The target is a nitroreductase domain-containing protein from Secundilactobacillus.

Target sequence: MSSTSEPSFQKILTGRHAIHDFDPTVKIDRQELTQMITEATLAPSALNVQPWRIVVIDSPAMKAKIKPLMPNDVHQNETASALIVFFADLQAADNAQFIFDQTKAAGLLPAGVDERYVTMIQTIYQQMSAADLRNSFTLDTALPAMQFMLVARAHGFETGPMTGFDHEKIGSVLGMAPERYVPIIMLAVGKAASAPTESVRLPVTKILSFR

Starting binder: MSEERRELILRLARAMAEADADLDEREIEIAARLVADFFGLTREERELYKRLLREFQEEIRRR

Folding the sequences together gives this model.
């Protein structure tokens, strides 16, 4: 039947916890992983350039190959159904023409917008320093990663976010050239085998100001 | 306006003009909106950007 039961959004939101211990007998078929990623990538991005590039690791051979690069998360590597690495593509603005063409074909171009818009977008990104570009695309790429953690719960799975992997080496191992693809975050996904460790949040008064 | 902000606006306008020196007024407005939204330009900064873009386009067209 459908891969989604429809738990209330409140249950999805309030029940999300970082999971470190998964059932290693659970596999997630690639069609369902693809559906979850499709839903997660509905997230917004600056100028809609969608700089995220996503690598799913669901084979034992590839899990073993990247395990030395994630030494503090070996258990998640070994027990999760899949590991998902979110990269930012520093050349993502090269897709502006493709995105424009699809927007046009869908009848969604704003009035007065034509092909010069593509040149405008590309020019803006060409003026960004490497550091500013990384910051902008890191923000953009974090959004589908957070959305994936919620989407996974809607599909009956749980996730564990990880950033402690080798950021300099993981791209090469995964066929993602390091000079172009910046690894942002990795998510373990699967069925939880243990109760999550709950965590507190600061009172909202320590993090919220009105003006 | 800080000197740093002024240099940013000048760089953005020059780059846009170098990329396409034939933008008409409607297209200059679109470019200005994109640049203003992306870099957080004030109304005064957006008007400066448009003025510089027109000037740089004229300069390039005379080359």
């Amino acid at each position: 039947m459908s891969s989604t039961s429809e738990p209330s959004f409140q249950k999805i939101l309030t029940g999300r916890h970082a999971i470190h211990d998964f059932d290693p007998t659970v596999k997630i078929d690639r069609q369902e992983l693809t559906q979850m990623i499709t839903e997660a990538t509905l997230a917004p991005s600056a100028l809609n350039v969608q700089p995220w590039r996503i690598v799913v690791i669901d084979s034992p051979a590839m899990k073993a190959k990247i395990k030395p690069l994630m030494p503090n998360d070996v258990h998640q590597n070994e027990t999760a159904s899949a590991l998902i690495v979110f990269f930012a593509d520093l050349q993502a603005a090269d897709n502006a023409q493709f995105i424009f063409d699809q927007t046009k074909a869908a009848g969604l171009l704003p009035a007065g917008v034509d092909e010069r818009y593509v040149t405008m977008i590309q020019t803006i990104y060409q003026q960004m320093s490497a550091a500013d570009l990384r910051n902008s695309f890191t923000l953009d790429t974090a959004l589908p990663a957070m959305q994936f953690m919620l989407v996974a719960r809607a599909h009956g799975f749980e996730t564990g976010p990880m950033t402690g992997f080798d950021h300099e080496k993981i791209g090469s191992v995964l066929g993602m050239a390091p000079e172009r693809y910046v690894p942002i975050i990795m998510l373990a996904v699967g069925k939880a085998a243990s109760a999550p460790t709950e965590s507190v949040r600061l009172p909202v008064t320590k993090i919220l100001s009105f003006r | 306006m800080s000197e740093e902000r002024r240099e940013l606006i000048l760089r953005l306008a020059r780059a846009m003009a170098e990329a396409d020196a034939d933008l008409d007024e409607r297209e200059i407005e679109i470019a200005a909106r994109l640049v203003a939204d992306f870099f957080g330009l004030t109304r005064e900064e957006r008007e400066l950007y448009k003025r510089l873009l027109r000037e740089f386009q004229e300069e390039i067209r005379r080359r």

All structures here are predicted, and every effect on binding is judged from a computed score of the interface, not from measurement.

The first mutant, A19→G, is inferior by the score to the starting binder, which remains the template. In the binder's first helix, A19 only grazes target T119 and T123, and glycine keeps just the faint contact with T119. So little is lost at the interface that the cost may also reflect glycine's tendency to loosen a helix.

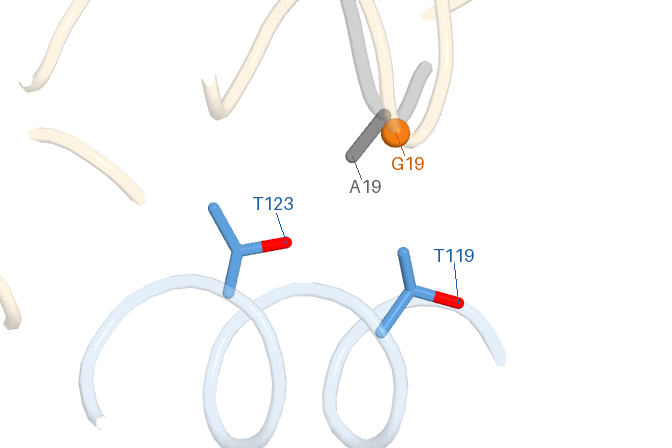
Binder replacement A19→G, with the old side chain in gray, the new residue in orange, and target T119 and T123 in blue. Dashes in these pictures mark polar contacts in a single prediction; the discussion ignores those that don't recur across predictions.

L23→F is superior by the score and becomes the template. From the loop between the binder's helices, leucine rests against target M120, while phenylalanine meets both M120 and R116. Binder E27 also gains a contact with target M120, and binder I30 with target V113. The broad ring probably covers the methionine and the aliphatic stem of the arginine more fully than leucine can.

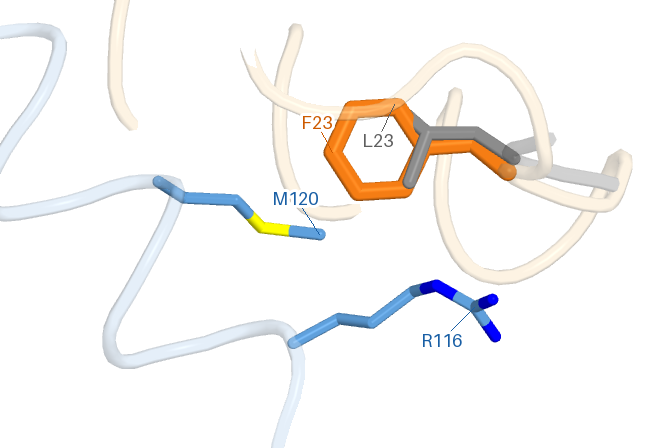
L23→F in the binder's loop, beside target R116 and M120.

With V35→Y, the score is inferior to the template's, so valine stays. In the binder's second helix, V35 lies against target I124. Tyrosine touches both M120 and I124 and hydrogen bonds to their backbone, but binder R11 loses its bond to the backbone of target Q127. Binder D20 and E27 also lose packing against target R116 and M120, respectively. The larger side chain seems to win its contacts by disturbing the fit elsewhere.

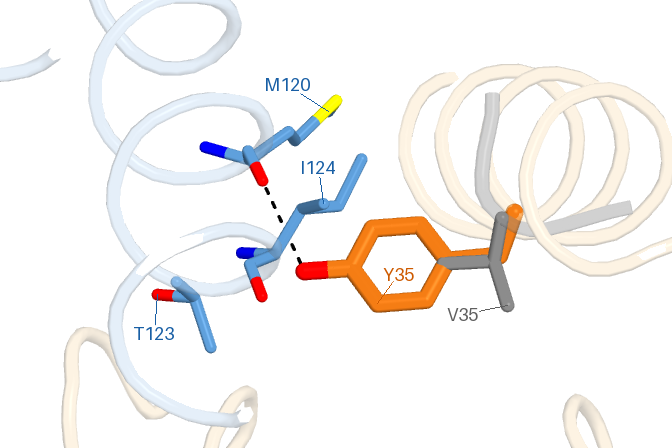
V35→Y, shown with target M120, T123 and I124.

R11→K leaves the score about level and is not adopted. The arginine, in the binder's first helix, hydrogen bonds to the backbone and side chain of target Q127, whereas lysine hardly reaches that residue. These bonds appear to add little, as is common where water competes for polar groups.

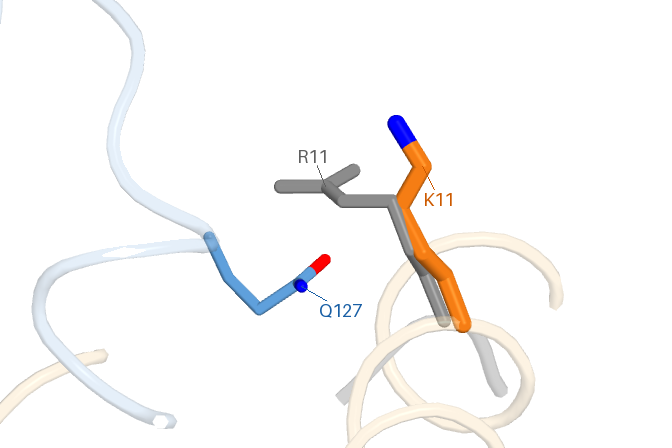
R11→K next to target Q127.

The charge reversal E27→K is also comparable by the score, and the template is unchanged. In the binder's second helix, E27 forms a salt bridge with target R116 but sits near the like charge of target D114. Lysine bridges to D114 instead and still lies against R116 and M120. Meanwhile, binder R26 loses its own bridge to D114 and its hydrogen bond to the backbone of target G112, and binder D20 loses packing against R116. The gains and losses plausibly cancel.

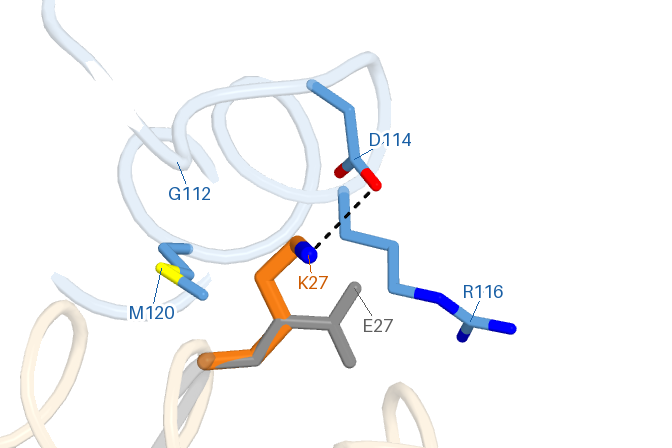
E27→K among target G112, D114, R116 and M120.

By the score, L34→F is inferior, and the template keeps its leucine. From the binder's second helix, L34 contacts target Y117 and M120. Phenylalanine retains only Y117, and the salt bridge from binder R26 to target D114 disappears. A rigid, flat ring may be the wrong shape to meet both target side chains at once.

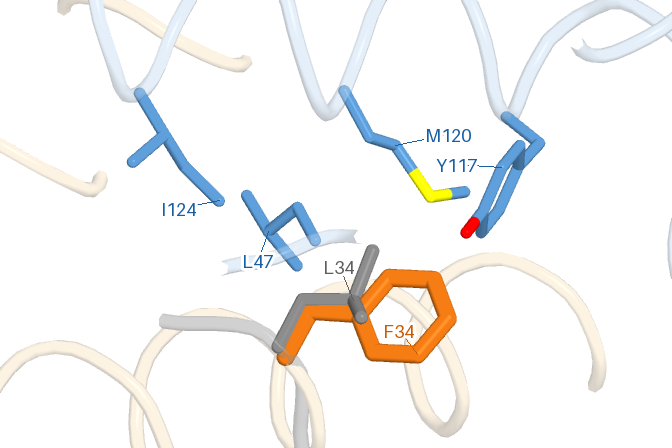
L34→F with target L47, Y117, M120 and I124.

Mutant A15→R is set aside as inferior by the score. Alanine and arginine both lie against target Q127 from the binder's first helix, so the long side chain finds no new partner, and binder R11 loses its bond to the Q127 backbone. Since R11→K gives up that bond at no evident cost, crowding or the added charge near binder R11 is a likelier cause.

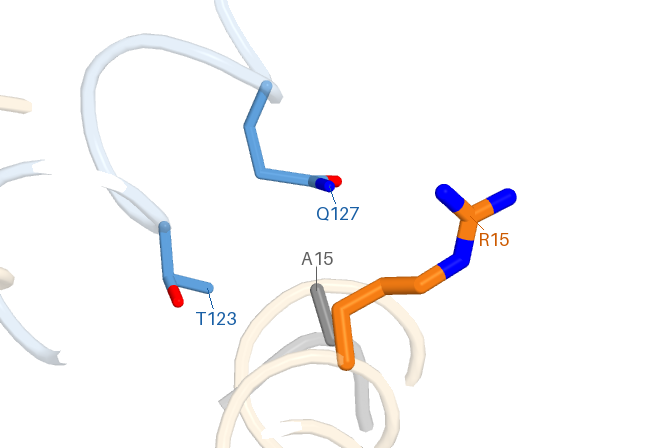
A15→R near target T123 and Q127.

L34→Y proves inferior to the template by the score and is dropped. Tyrosine keeps leucine's contact with target Y117 and reaches target L47, but lets go of M120. Binder I30 comes away from target V113 and Y117, and binder R26 loses its bridge to target D114. Both aromatic replacements at this position give up M120, which suggests that leucine's shape suits the site better than extra bulk does.

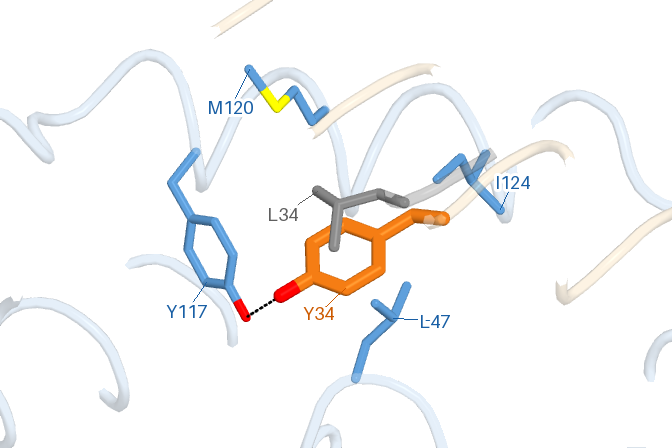
L34→Y, drawn with target L47, Y117, M120 and I124.

For A19→P the score is inferior, and alanine is retained. In the current template, binder A19 rests against target T123, while proline meets T119 instead. Packing is also lost between binder D20 and target R116, and between binder E27 and target M120. Proline, like glycine, is a poor helix former, so both results may reflect a need for regular backbone at this end of the first helix.

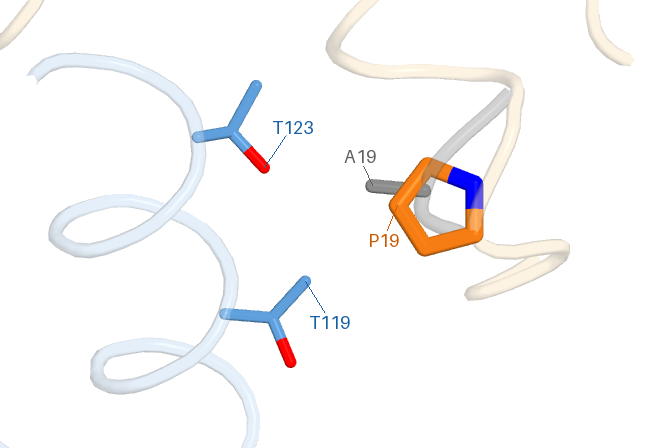
A19→P beside target T119 and T123.

I30→L scores on a par with the template and is not carried forward. Isoleucine, in the binder's second helix, touches target V113, Y117 and M120, and leucine only M120. Binder R26 also loses its packing against target G112 and its bridge to target D114. The contacts do not explain why the score holds.

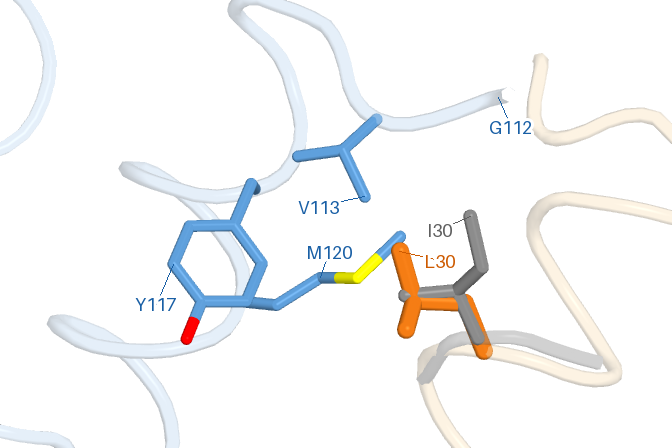
I30→L with target G112, V113, Y117 and M120.

Adding a hydroxyl through F23→Y gives a mutant that is inferior by the score, so phenylalanine stays. Either ring lies against target R116 and M120, and the only contact lost is between binder E27 and M120. The polar hydroxyl may be awkward to accommodate here, or may shift the ring enough to unsettle its neighbour.

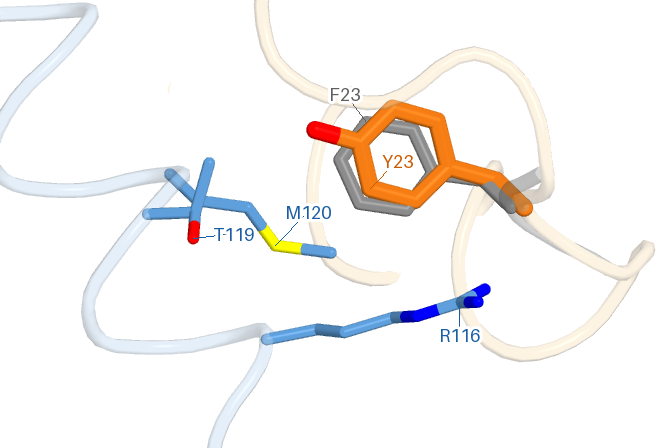
F23→Y alongside target R116, T119 and M120.

The score ranks A15→S as inferior, and the template stands. Serine touches target Q127 just as alanine does. The changes lie farther off, where binder R26 loses its polar links to target G112 and D114, and binder E27 its packing against target R116. With both a small and a large polar residue faring poorly, the position seems to prefer a compact, nonpolar helix former, although the local contacts do not show why.

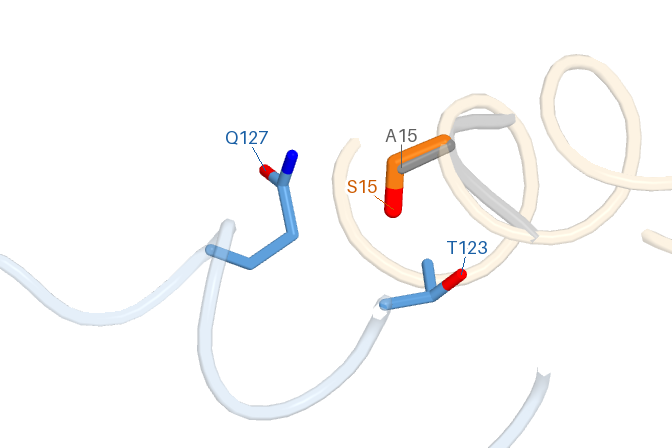
A15→S, shown with target T123 and Q127.

R11→N makes no clear difference to the score, and arginine is kept. The shorter asparagine loses the hydrogen bonds to target Q127 and only brushes it. This matches the lysine result and strengthens the inference that predicted binding depends little on those bonds.

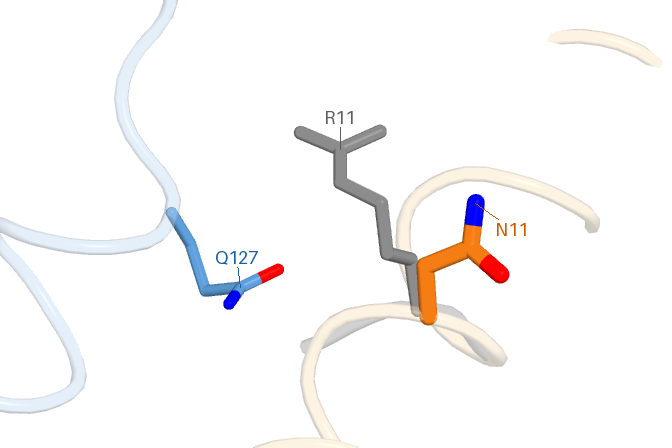
R11→N beside target Q127.

Mutant F38→M, superior by the score, takes over as the template and carries L23→F with it. In the binder's second helix, methionine meets the same target residues as phenylalanine: A46 and L47 in one loop, I124 and Y125 in the helix, and M128 just beyond. Elsewhere, binder E27 loses packing against target R116. The contacts alone do not account for the gain, but a flexible side chain may settle into this largely hydrophobic patch more easily than a rigid ring.

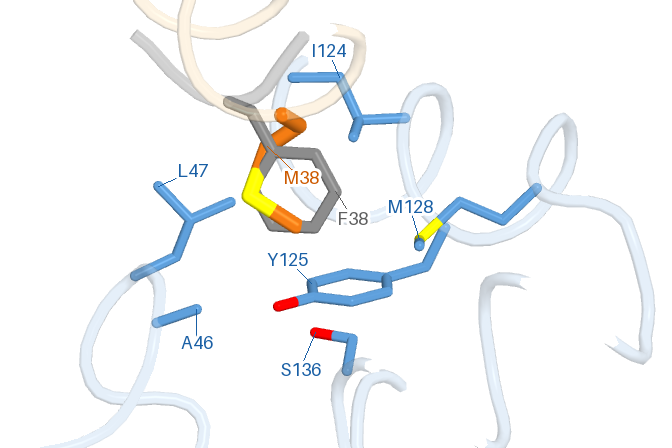
F38→M among target A46, L47, I124, Y125 and M128.

Against the new template, S2→T is equivalent by the score and is not taken up. Neither serine nor threonine makes a lasting contact with the target from the binder's N-terminal loop, so there is presumably little for the replacement to affect.

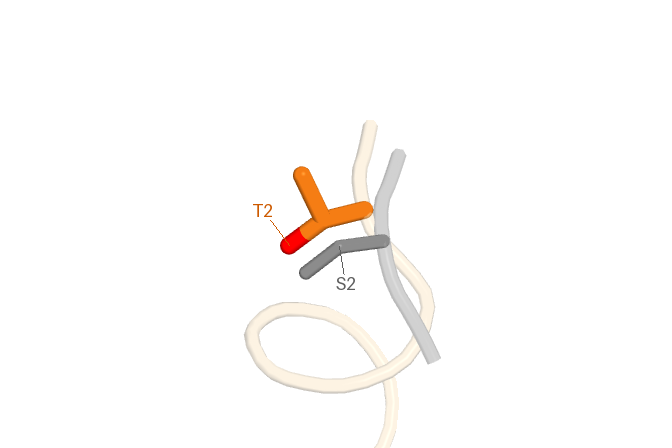
S2→T, with no target residue close enough to be drawn.

The reversion F23→L is inferior by the score, leaving phenylalanine in place. In this background leucine reaches both target R116 and M120, as the ring does, though binder D20 loses packing against R116. Phenylalanine's advantage therefore probably lies in how well it covers these residues, since merely reaching them is not enough.

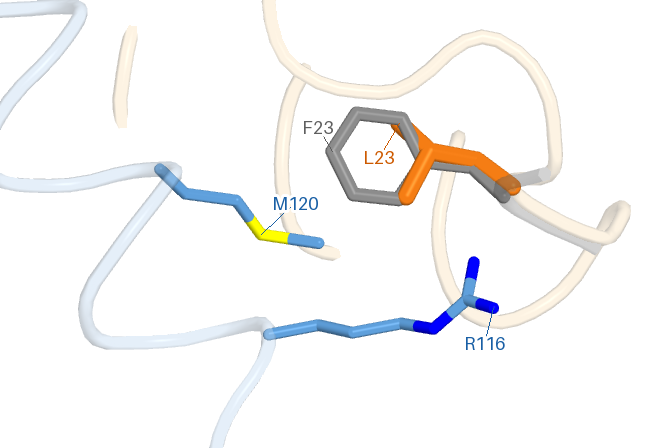
F23→L next to target R116 and M120.

With E27→N the score is superior, and this mutant becomes the template. Glutamate pairs with target R116 and touches M120, but holds its negative charge close to target D114. Asparagine gives up the salt bridge, hydrogen bonds to D114, and lies against both R116 and M120, while binder M38 loses contact with target M128. A neutral amide seems well suited to a spot between opposite target charges, where glutamate or lysine attracts one and is likely to repel the other.

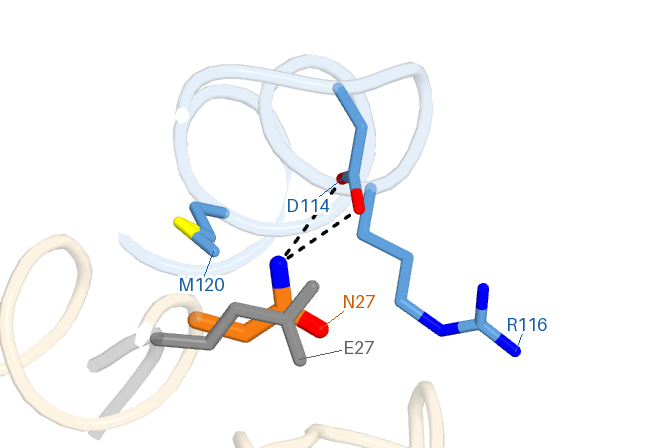
E27→N with target D114, R116 and M120.

A31→G comes out inferior by the score and is not kept. In the binder's second helix, the alanine methyl sits against target M120, which glycine scarcely reaches. Binder N27 loses its hydrogen bond to target D114, and binder F39 shifts from target Q127 to I124. The missing methyl and a more flexible helix could both contribute.

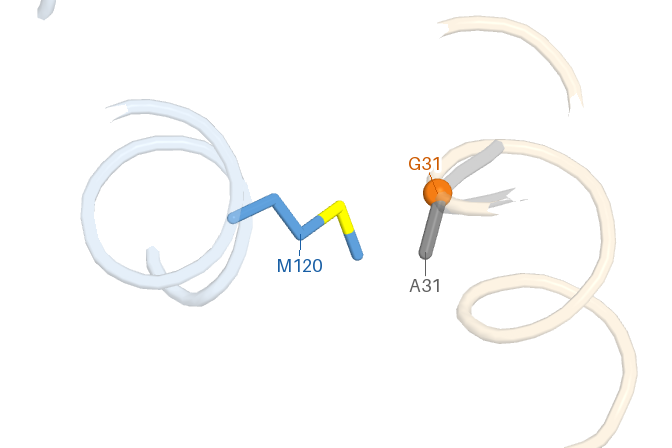
A31→G beside target M120.

The best design is L23→F/E27→N/F38→M. It is far superior to the starting binder by the score, and its interface is predicted with confidence.

Final binder: MSEERRELILRLARAMAEADADFDERNIEIAARLVADMFGLTREERELYKRLLREFQEEIRRR

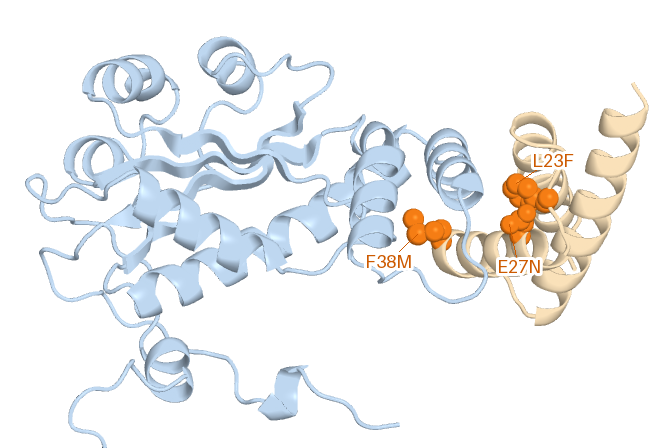
The final complex, with the target in pale blue, the binder in pale orange, and the side chains of L23→F/E27→N/F38→M as orange spheres.

The predictions favor a binder that lays well-fitted nonpolar side chains along the target helix bearing Y117, M120 and I124. Target M120 is the centre, surrounded by binder M16, F23, N27, I30, A31 and L34. Among the residues tried on the binder, position 23 does best with phenylalanine, 34 with leucine and 35 with valine, while 30 accepts isoleucine or leucine. At binder position 38, methionine is preferred over phenylalanine for the patch formed by target A46, L47, I124 and Y125.

Between target D114 and R116, the predictions favor a neutral hydrogen-bonding residue, asparagine, at binder position 27, with binder D20 supplying the salt bridge to R116. Alanine is preferred at binder positions 15, 19 and 31, whereas 2 and 11 tolerate the replacements tried. The binder changes to avoid are aromatic rings at 34 and 35, tyrosine or leucine at 23, arginine or serine at 15, glycine at 19 or 31, and proline at 19.